The starting design is an antibody Fv set against small ribosomal subunit protein bS16 from Polaromonas sp.

Target sequence: MVVIRLARGGSKHRPFFNIVVADKRVRRDGRFIERIGFYNPIAKGGEEGLRIAQDRLTHWLGVGAQPSPTVERLVKQGAAKAA

Starting design: VH: QVQLVQSGAEVKKPGASVKVSCKASGYSFTVHYTNWVRQAPRQGLEWMGMIFPYLGYTRYAQKFKDRVTMTRDTSTSTVYMELSSLRSEDTAVYYCARGSSDTHSGGFDYWGQGTLVTVSS VL: DIVMTQTPLSLSVTPGQPASISCRSSESLVDPDGFQQLYWYLHKPGQPPQLLIYLASNRASGVPDRFSGSGSGTDFTLKISRVEAEDVGVYYCMQTWGLTYTFGGGTKVEIK

Modelled complex:
Amino acid sequence: MVVIRLARGGSKHRPFFNIVVADKRVRRDGRFIERIGFYNPIAKGGEEGLRIAQDRLTHWLGVGAQPSPTVERLVKQGAAKAA
Amino acid sequence: QVQLVQSGAEVKKPGASVKVSCKASGYSFTVHYTNWVRQAPRQGLEWMGMIFPYLGYTRYAQKFKDRVTMTRDTSTSTVYMELSSLRSEDTAVYYCARGSSDTHSGGFDYWGQGTLVTVSS
Amino acid sequence: DIVMTQTPLSLSVTPGQPASISCRSSESLVDPDGFQQLYWYLHKPGQPPQLLIYLASNRASGVPDRFSGSGSGTDFTLKISRVEAEDVGVYYCMQTWGLTYTFGGGTKVEIK
């Protein structure tokens, strides 16, 4: 089963997440099929805090990849910016 | 003002389908999830699924995924929930509810008035 | 599915007295950003449900400050510091961490 989830990066005090397409059985921070974006919860000033490659998101949703609830909320955030 | 207005009560026979509408106003309709929640008589609340109108993305509770379809019409700011192969235990009040605009929250901050669906022979 | 267990099933309260409702989840509700994906709703007779508390501890707009939420992980509490007649109804917790959102079984609050 193919999922879209956050994979931890950065450090304990500076968290950073990759938004990745992966096999559900693989550990969250393990190997993945594709990185389609990132999420930086502590982004400052002009630093970009969220990016999702819209064409890749649309592709993976179209083939049945299942986003996590957290990714679903980030999709909402990204759509609000684009609108 | 944020408002969700649902279609009127329905009476159906077992085996039929029902399609309930939920018309949104007062907010940016396409960029909020719209959720469907039902309550059968003397029962608790039960989440059925949701739709994200911007993408048409849907996710359904496992219990309903073979019988429920959620759609939207962005030109009228309306979502629809269709439940097929109705049984008597599907008698319930059906609510649509807006997902919060808060980045971190999945909570439902505004609700429609509810639609009573009665399934009887 | 994440099971949400509410206690008590019902509560009969003298006006002006406090009330406390417990909600326990079968899994931790903490998301990657550290937020507790837990919500409290009040379903009053003749009205649709109303959001009271979001992300475990934040009051929704227009909700009186006598309502407070607390807890983390799997153990959550809604408190009403002084119950009023308008607080009658059924209270539900809900989680949004799982793929299926689930509610607790409800706690009926009434005035004695």
């Amino acid at each position: 089963m193919v999922v879209i989830r956050l994979a931890r990066g950065g450090s304990k005090h500076r968290p950073f997440f990759n938004i990745v397409v992966a096999d559900k059985r693989v550990r969250r921070d393990g190997r993945f099929i594709e990185r389609i974006g990132f999420y930086n919860p502590i982004a400052k000033g002009g630093e970009e805090g969220l990016r999702i490659a819209q064409d890749r998101l649309t592709h993976w949703l179209g083939v049945g990849a299942q986003p996590s609830p957290t990714v679903e909320r980030l999709v909402k955030q990204g759509a609000a910016k684009a609108a | 003002q944020v408002q969700l207005v649902q279609s009127g009560a329905e009476v159906k026979k077992p085996g039929a389908s029902v399609k309930v509408s939920c018309k949104a106003s007062g907010y940016s309709f396409t960029v909020h999830y719209t959720n469907w929640v039902r309550q059968a008589p003397r029962q608790g609340l039960e989440w059925m699924g949701m739709i994200f109108p911007y993408l048409g993305y849907t996710r359904y509770a496992q219990k309903f995924k073979d019988r429920v379809t959620m759609t939207r019409d962005t030109s009228t700011s309306t979502v629809y929930m269709e439940l097929s192969s109705l049984r008597s235990e599907d008698t319930a009040v059906y609510y649509c509810a807006r997902g919060s605009s808060d980045t971190h929250s999945g909570g439902f901050d505004y609700w429609g008035q509810g639609t009573l669906v009665t399934v009887s022979s | 599915d994440i099971v949400m267990t509410q206690t008590p099933l019902s509560l009969s309260v003298t006006p002006g007295q406090p009330a406390s409702i417990s909600c326990r989840s079968s899994e931790s509700l903490v998301d990657p950003d550290g937020f507790q994906q837990l919500y409290w709703y009040l379903h009053k007779p003749g009205q649709p449900p109303q959001l009271l508390i979001y992300l475990a501890s934040n009051r929704a707009s227009g909700v009186p400050d006598r309502f407070s939420g607390s807890g983390s992980g799997t153990d959550f509490t809604l408190k009403i510091s002084r119950v009023e007649a308008e607080d009658v109804g059924v209270y539900y917790c809900m989680q949004t961490w799982g793929l299926t959102y689930t509610f607790g079984g409800g706690t009926k609050v009434e005035i004695k």

Binder residues are marked HC (heavy chain) or LC (light chain) and numbered sequentially along each chain; unmarked residues belong to the target. Every structure and binding outcome here is computed, a plausible estimate with no measurement behind it.

The Fv sits mainly on the target's C-terminal helix. HC Tyr33, HC Met50, HC Tyr57 and HC Arg59 surround Glu72, while the CDR-H3 backbone hydrogen-bonds to Lys76. The light chain covers Pro69, Thr70 and Arg73 and reaches the strand residues Leu6 and Tyr39.

## HC Gly106 to serine

Serine in place of HC Gly106 is computed to be strongly positive for binding. The CDR-H3 glycine only grazes Arg73, whereas serine hydrogen-bonds to it, probably because its small hydroxyl group fits beside the guanidinium. Hydrogen bonds also appear from HC Tyr57 to Gln66 and from HC Thr103 to Gln77. This design becomes the running best.

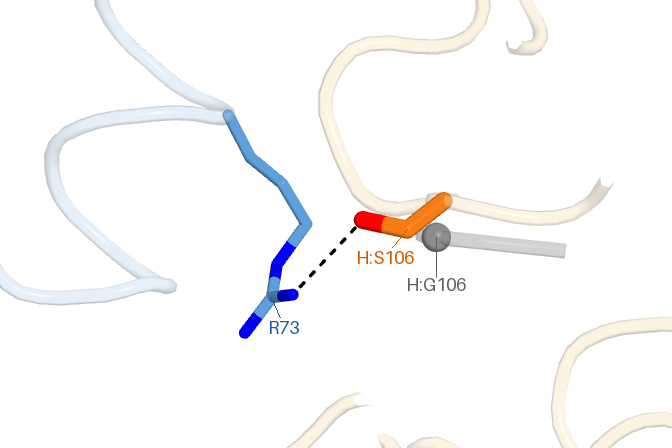
Serine (orange) in place of HC Gly106 (gray), with the target's Arg73 in blue. Dashes in these pictures mark polar contacts in a single prediction; only those that persist from model to model count as bonds in the text.

## LC Asp33 to leucine

Given leucine in place of LC Asp33, predicted binding drops sharply. The CDR-L1 aspartate lies against Tyr39 and hydrogen-bonds to it. The leucine design cannot be placed reliably on the target, so the cause is unclear, and it is set aside.

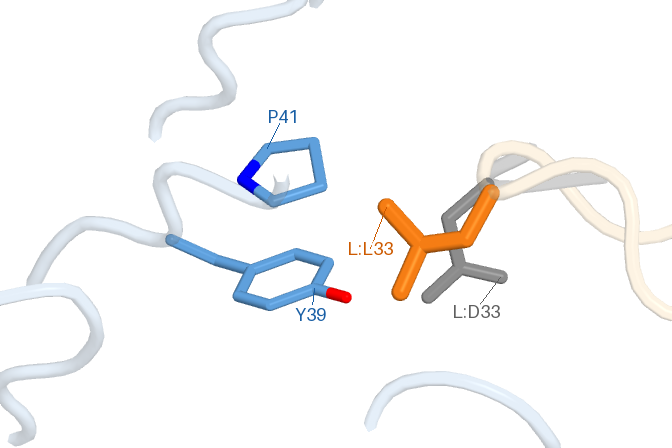
Leucine in place of LC Asp33, overlaid on the earlier pose beside Tyr39 and Pro41.

## LC Trp97 to glutamate

Glutamate in place of LC Trp97 seems to hurt modelled binding severely. The CDR-L3 tryptophan only brushes Pro69, Thr70 and Arg73, contacts too slight to explain why the new design lacks a dependable pose. The running best stands.

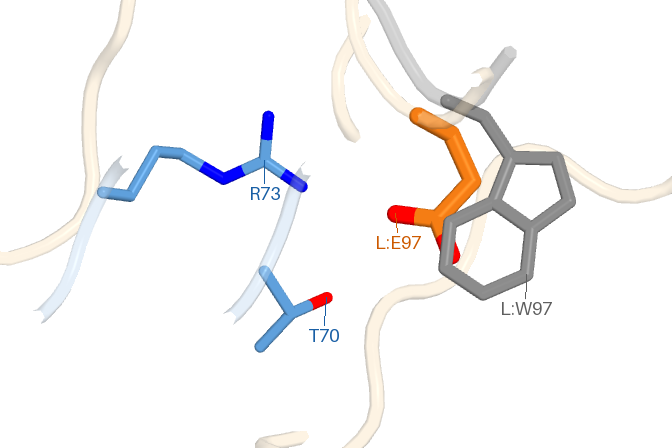
Glutamate in place of LC Trp97, overlaid on the earlier pose with Thr70 and Arg73.

## HC His104 to alanine

The design with alanine in place of HC His104 is predicted to bind far more weakly and is dropped. The histidine lightly touches Tyr39 and Arg73, and without it the binding geometry is uncertain. Its ring may help shape CDR-H3.

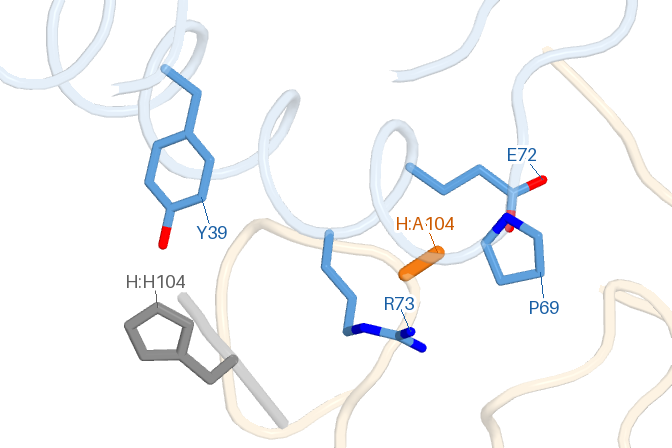
Alanine in place of HC His104, on the earlier pose with Tyr39, Pro69, Glu72 and Arg73.

## HC Tyr57 to serine, HC Ser106 to arginine

With serine in place of HC Tyr57 and arginine in place of HC Ser106, the interface is expected to become much weaker. The tyrosine rests against Leu61, Pro67 and Glu72 and hydrogen-bonds to Gln66 and Glu72, while HC Ser106 holds Arg73. No trustworthy pose remains. Lost aromatic packing or a positive charge beside Arg73 could be responsible, and neither replacement is kept.

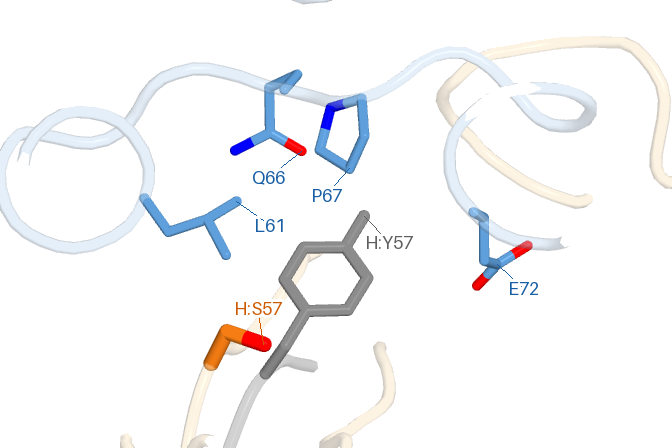
Serine in place of HC Tyr57, with Leu61, Gln66, Pro67 and Glu72.

## LC Tyr101 to arginine

Predicted affinity is badly compromised by arginine in place of LC Tyr101. The CDR-L3 tyrosine just reaches Glu72, and arginine, despite its complementary charge, yields no convincing complex. The tyrosine, which may support neighbouring loops, stays.

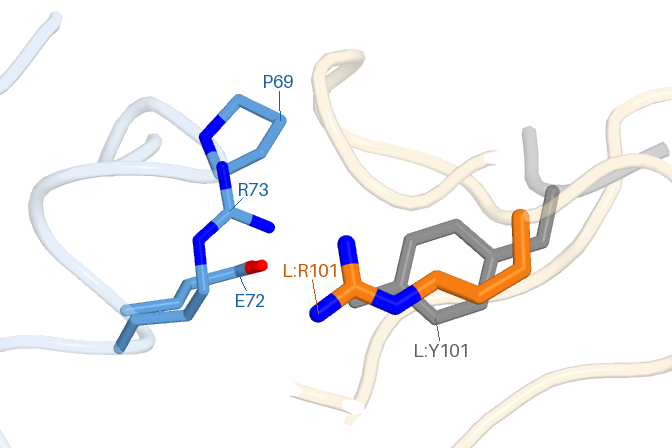
Arginine in place of LC Tyr101, on the earlier pose with Pro69, Glu72 and Arg73.

## HC Thr103 and LC Trp97 to glutamate

Glutamate in place of both HC Thr103 and LC Trp97 is computed to be positive for binding, and the pair enters the running best. HC Glu103 keeps threonine's packing against Gln77 but loses its hydrogen bond; LC Glu97 skims Pro69 and Arg73. Since the LC replacement fares poorly alone, HC Glu103 appears to make the difference, although it is untested by itself. Added negative charge may suit a helix bearing Arg73 and Lys76, but the contacts do not explain the reversal.

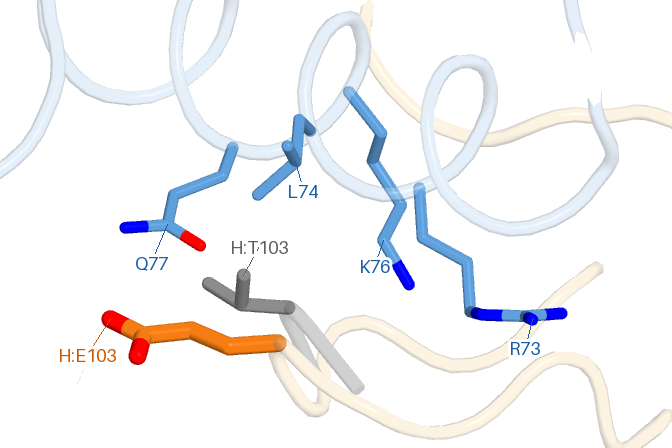
Glutamate in place of HC Thr103, with Arg73, Leu74, Lys76 and Gln77.

## HC His104 to leucine

With leucine in place of HC His104, modelled binding falls steeply. Histidine's glancing contacts with Tyr39 and Arg73 give way to an unresolved pose, suggesting that hydrophobic bulk cannot substitute for the polar ring. Histidine is retained.

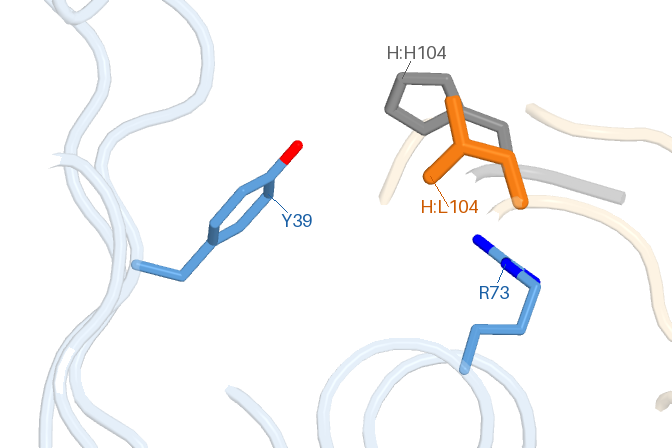
Leucine in place of HC His104, with Tyr39 and Arg73.

## HC Ser100 to tyrosine

Tyrosine in place of HC Ser100 appears to harm predicted binding greatly and is not kept. Both residues hydrogen-bond to Lys76 through the backbone, so the contacts offer no explanation. A large ring may crowd CDR-H3.

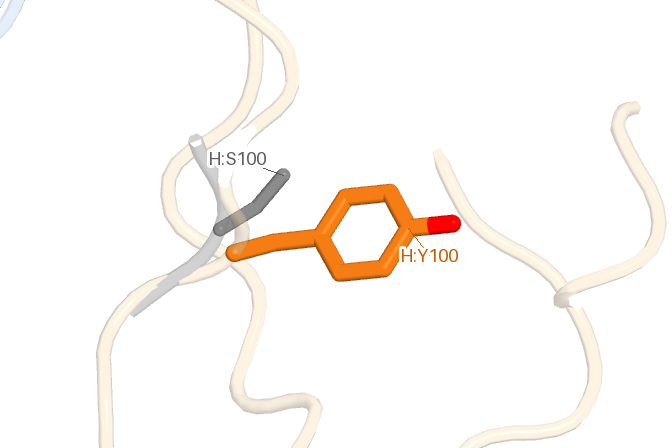
Tyrosine in place of HC Ser100, with no target residue near enough to draw.

## LC Gln37 to aspartate

The design with aspartate in place of LC Gln37 is expected to bind much more weakly. In the running best, glutamine both packs against Arg73 and hydrogen-bonds to it. Aspartate forms a salt bridge instead, but the LC Thr96 backbone loses its hydrogen bond to Arg73 and LC Pro32 leaves Phe17. The shorter side chain seemingly disturbs more than its charge repays, so glutamine stays.

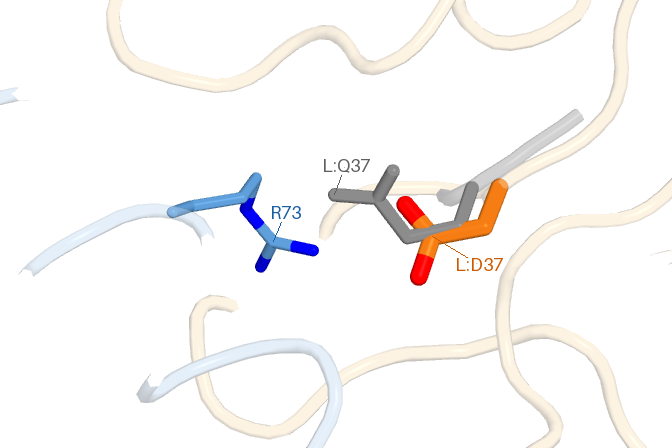
Aspartate in place of LC Gln37, with Arg73.

## HC Ser106 to glycine

With glycine in place of HC Ser106, the modelled interface becomes far weaker. The hydrogen bond to Arg73 fades to a marginal contact, supporting the inference that the hydroxyl matters. Serine is kept.

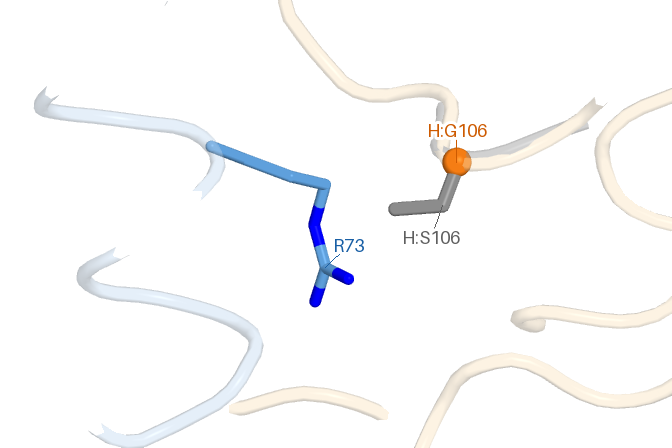
Glycine in place of HC Ser106, with Arg73.

## HC Arg59 to serine

Computed affinity is heavily compromised by serine in place of HC Arg59. The CDR-H2 arginine lies along Glu72 and forms a salt bridge with it, which a short, neutral serine cannot do. The design finds no reliable pose and is discarded.

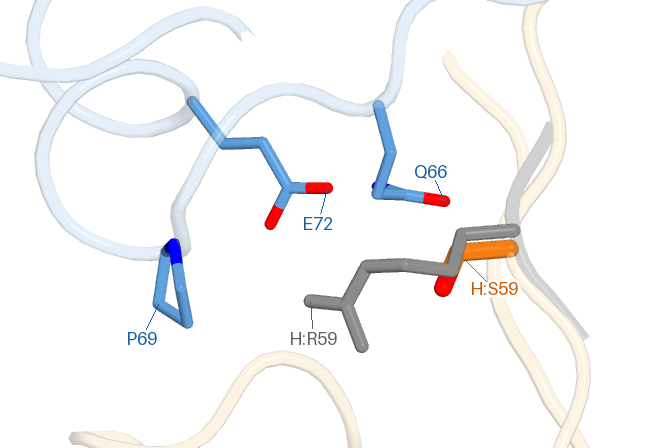
Serine in place of HC Arg59, on the earlier pose with Gln66, Pro69 and Glu72.

## HC His104 to aspartate

Against the running best, aspartate in place of HC His104 is computed to be strongly negative for binding. An acid might pair with Arg73, which histidine scarcely meets, yet no credible complex emerges. Histidine stays, its shape apparently more useful than a negative charge.

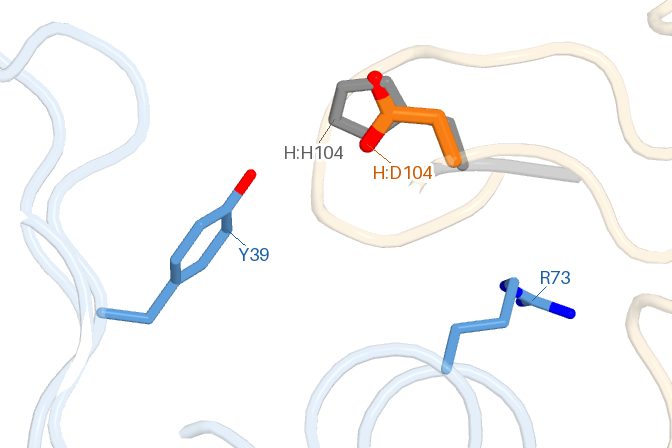
Aspartate in place of HC His104, on the earlier pose with Tyr39 and Arg73.

## HC Arg59 to histidine

Given histidine in place of HC Arg59, predicted binding drops markedly, and the pose becomes doubtful. Shorter and mostly uncharged, histidine probably cannot sustain the salt bridge to Glu72. Arginine remains.

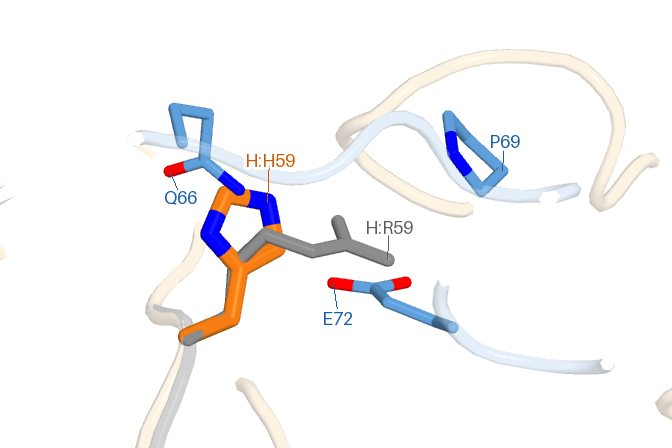
Histidine in place of HC Arg59, on the earlier pose with Gln66, Pro69 and Glu72.

## LC Tyr101 to histidine

Histidine in place of LC Tyr101 seems to hurt computed binding badly and is not adopted. Tyrosine grazes Glu72, whereas histidine makes no lasting target contact. Hydrogen bonds form between HC Arg59 and the Pro67 backbone and between the HC Glu103 backbone and Gln77. However, Arg73 loses its hydrogen bonds to LC Gln37 and LC Thr96, and LC Pro32 parts from Phe17, suggesting that tyrosine helps seat the light chain.

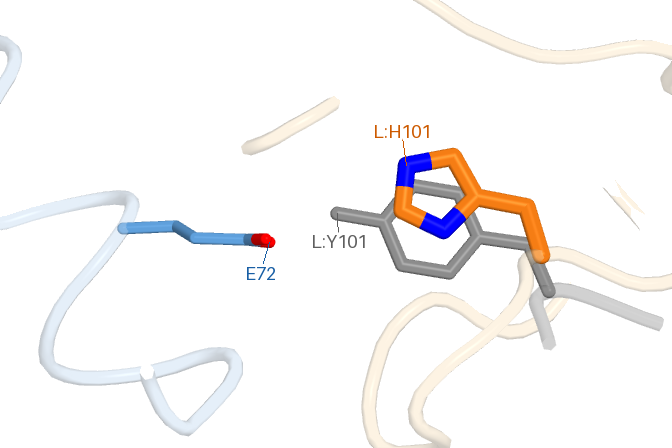
Histidine in place of LC Tyr101, with Glu72.

## LC Asp33 to isoleucine

The design with isoleucine in place of LC Asp33 is predicted to bind more strongly and becomes the running best. Isoleucine gives up the hydrogen bond to Tyr39 but nestles against Leu6, Phe17, Tyr39 and Thr70, while LC Pro32 releases Phe17. This patch is largely nonpolar, yet leucine's poor result shows that hydrophobicity is not enough. Isoleucine's β-branched shape may fit better, or the glutamates added since may alter the setting.

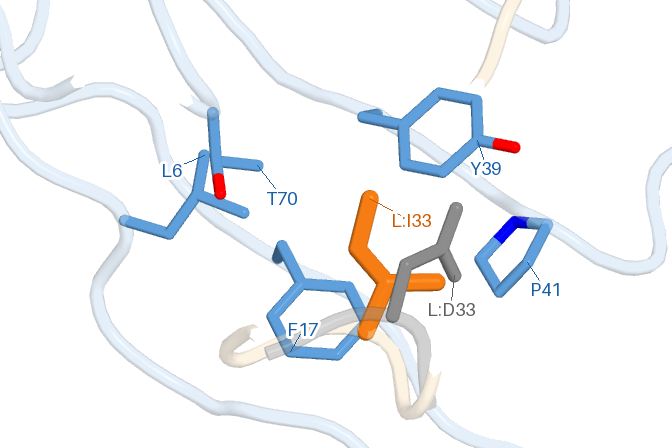
Isoleucine in place of LC Asp33, with Leu6, Phe17, Tyr39, Pro41 and Thr70.

## HC Glu103 to arginine

With arginine in place of HC Glu103, the interface is expected to become far weaker. Glutamate leans on Gln77, whereas the arginine design has no well-defined pose, perhaps through repulsion from Lys76 and Arg73. Glutamate is retained.

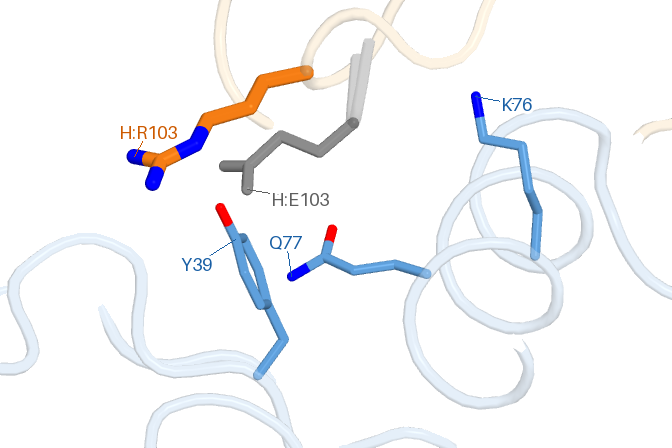
Arginine in place of HC Glu103, on the earlier pose with Tyr39, Lys76 and Gln77.

## The resulting design

The best design overall carries HC Glu103, HC Ser106, LC Ile33 and LC Glu97. It is predicted to bind far better than the start, and its interface is modelled with confidence.

Final design: VH: QVQLVQSGAEVKKPGASVKVSCKASGYSFTVHYTNWVRQAPRQGLEWMGMIFPYLGYTRYAQKFKDRVTMTRDTSTSTVYMELSSLRSEDTAVYYCARGSSDEHSSGFDYWGQGTLVTVSS VL: DIVMTQTPLSLSVTPGQPASISCRSSESLVDPIGFQQLYWYLHKPGQPPQLLIYLASNRASGVPDRFSGSGSGTDFTLKISRVEAEDVGVYYCMQTEGLTYTFGGGTKVEIK

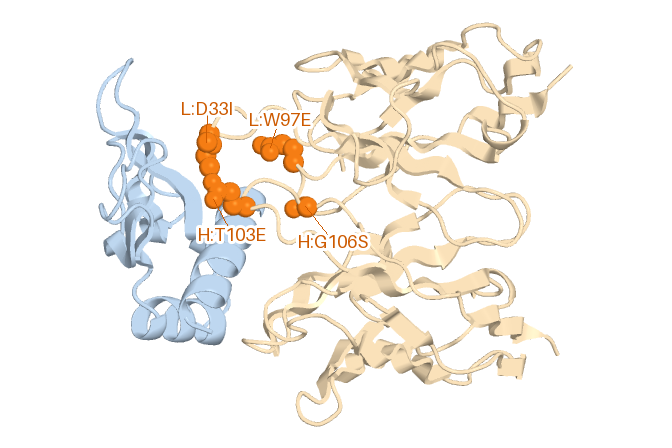
The whole complex, with the target pale blue, the binder pale orange and side chains that differ from the start as orange spheres.

The predictions favor a binder that meets the charged residues of the helix with well-placed partners. Glu72 takes a long, positive side chain at HC Arg59, flanked by the aromatic HC Tyr33 and HC Tyr57. Arg73 takes hydrogen bonds from the small HC Ser106, the neutral LC Gln37 and the LC Thr96 backbone, plus a salt bridge from LC Asp31. Lys76 is held by the CDR-H3 backbone. Nonpolar packing borders this centre, with LC Ile33 on the strand patch and HC Val31, HC Phe52 and HC Tyr54 around Ala79.

The predictions also favor keeping HC His104 and LC Tyr101 despite their slight contacts, and using LC Glu97 only alongside HC Glu103. They disfavor shortening HC Arg59, as well as tyrosine at HC position 100, arginine at HC position 103, glycine at HC position 106 and aspartate at LC position 37. Leucine at LC position 33 is likewise disfavored in the one setting tried.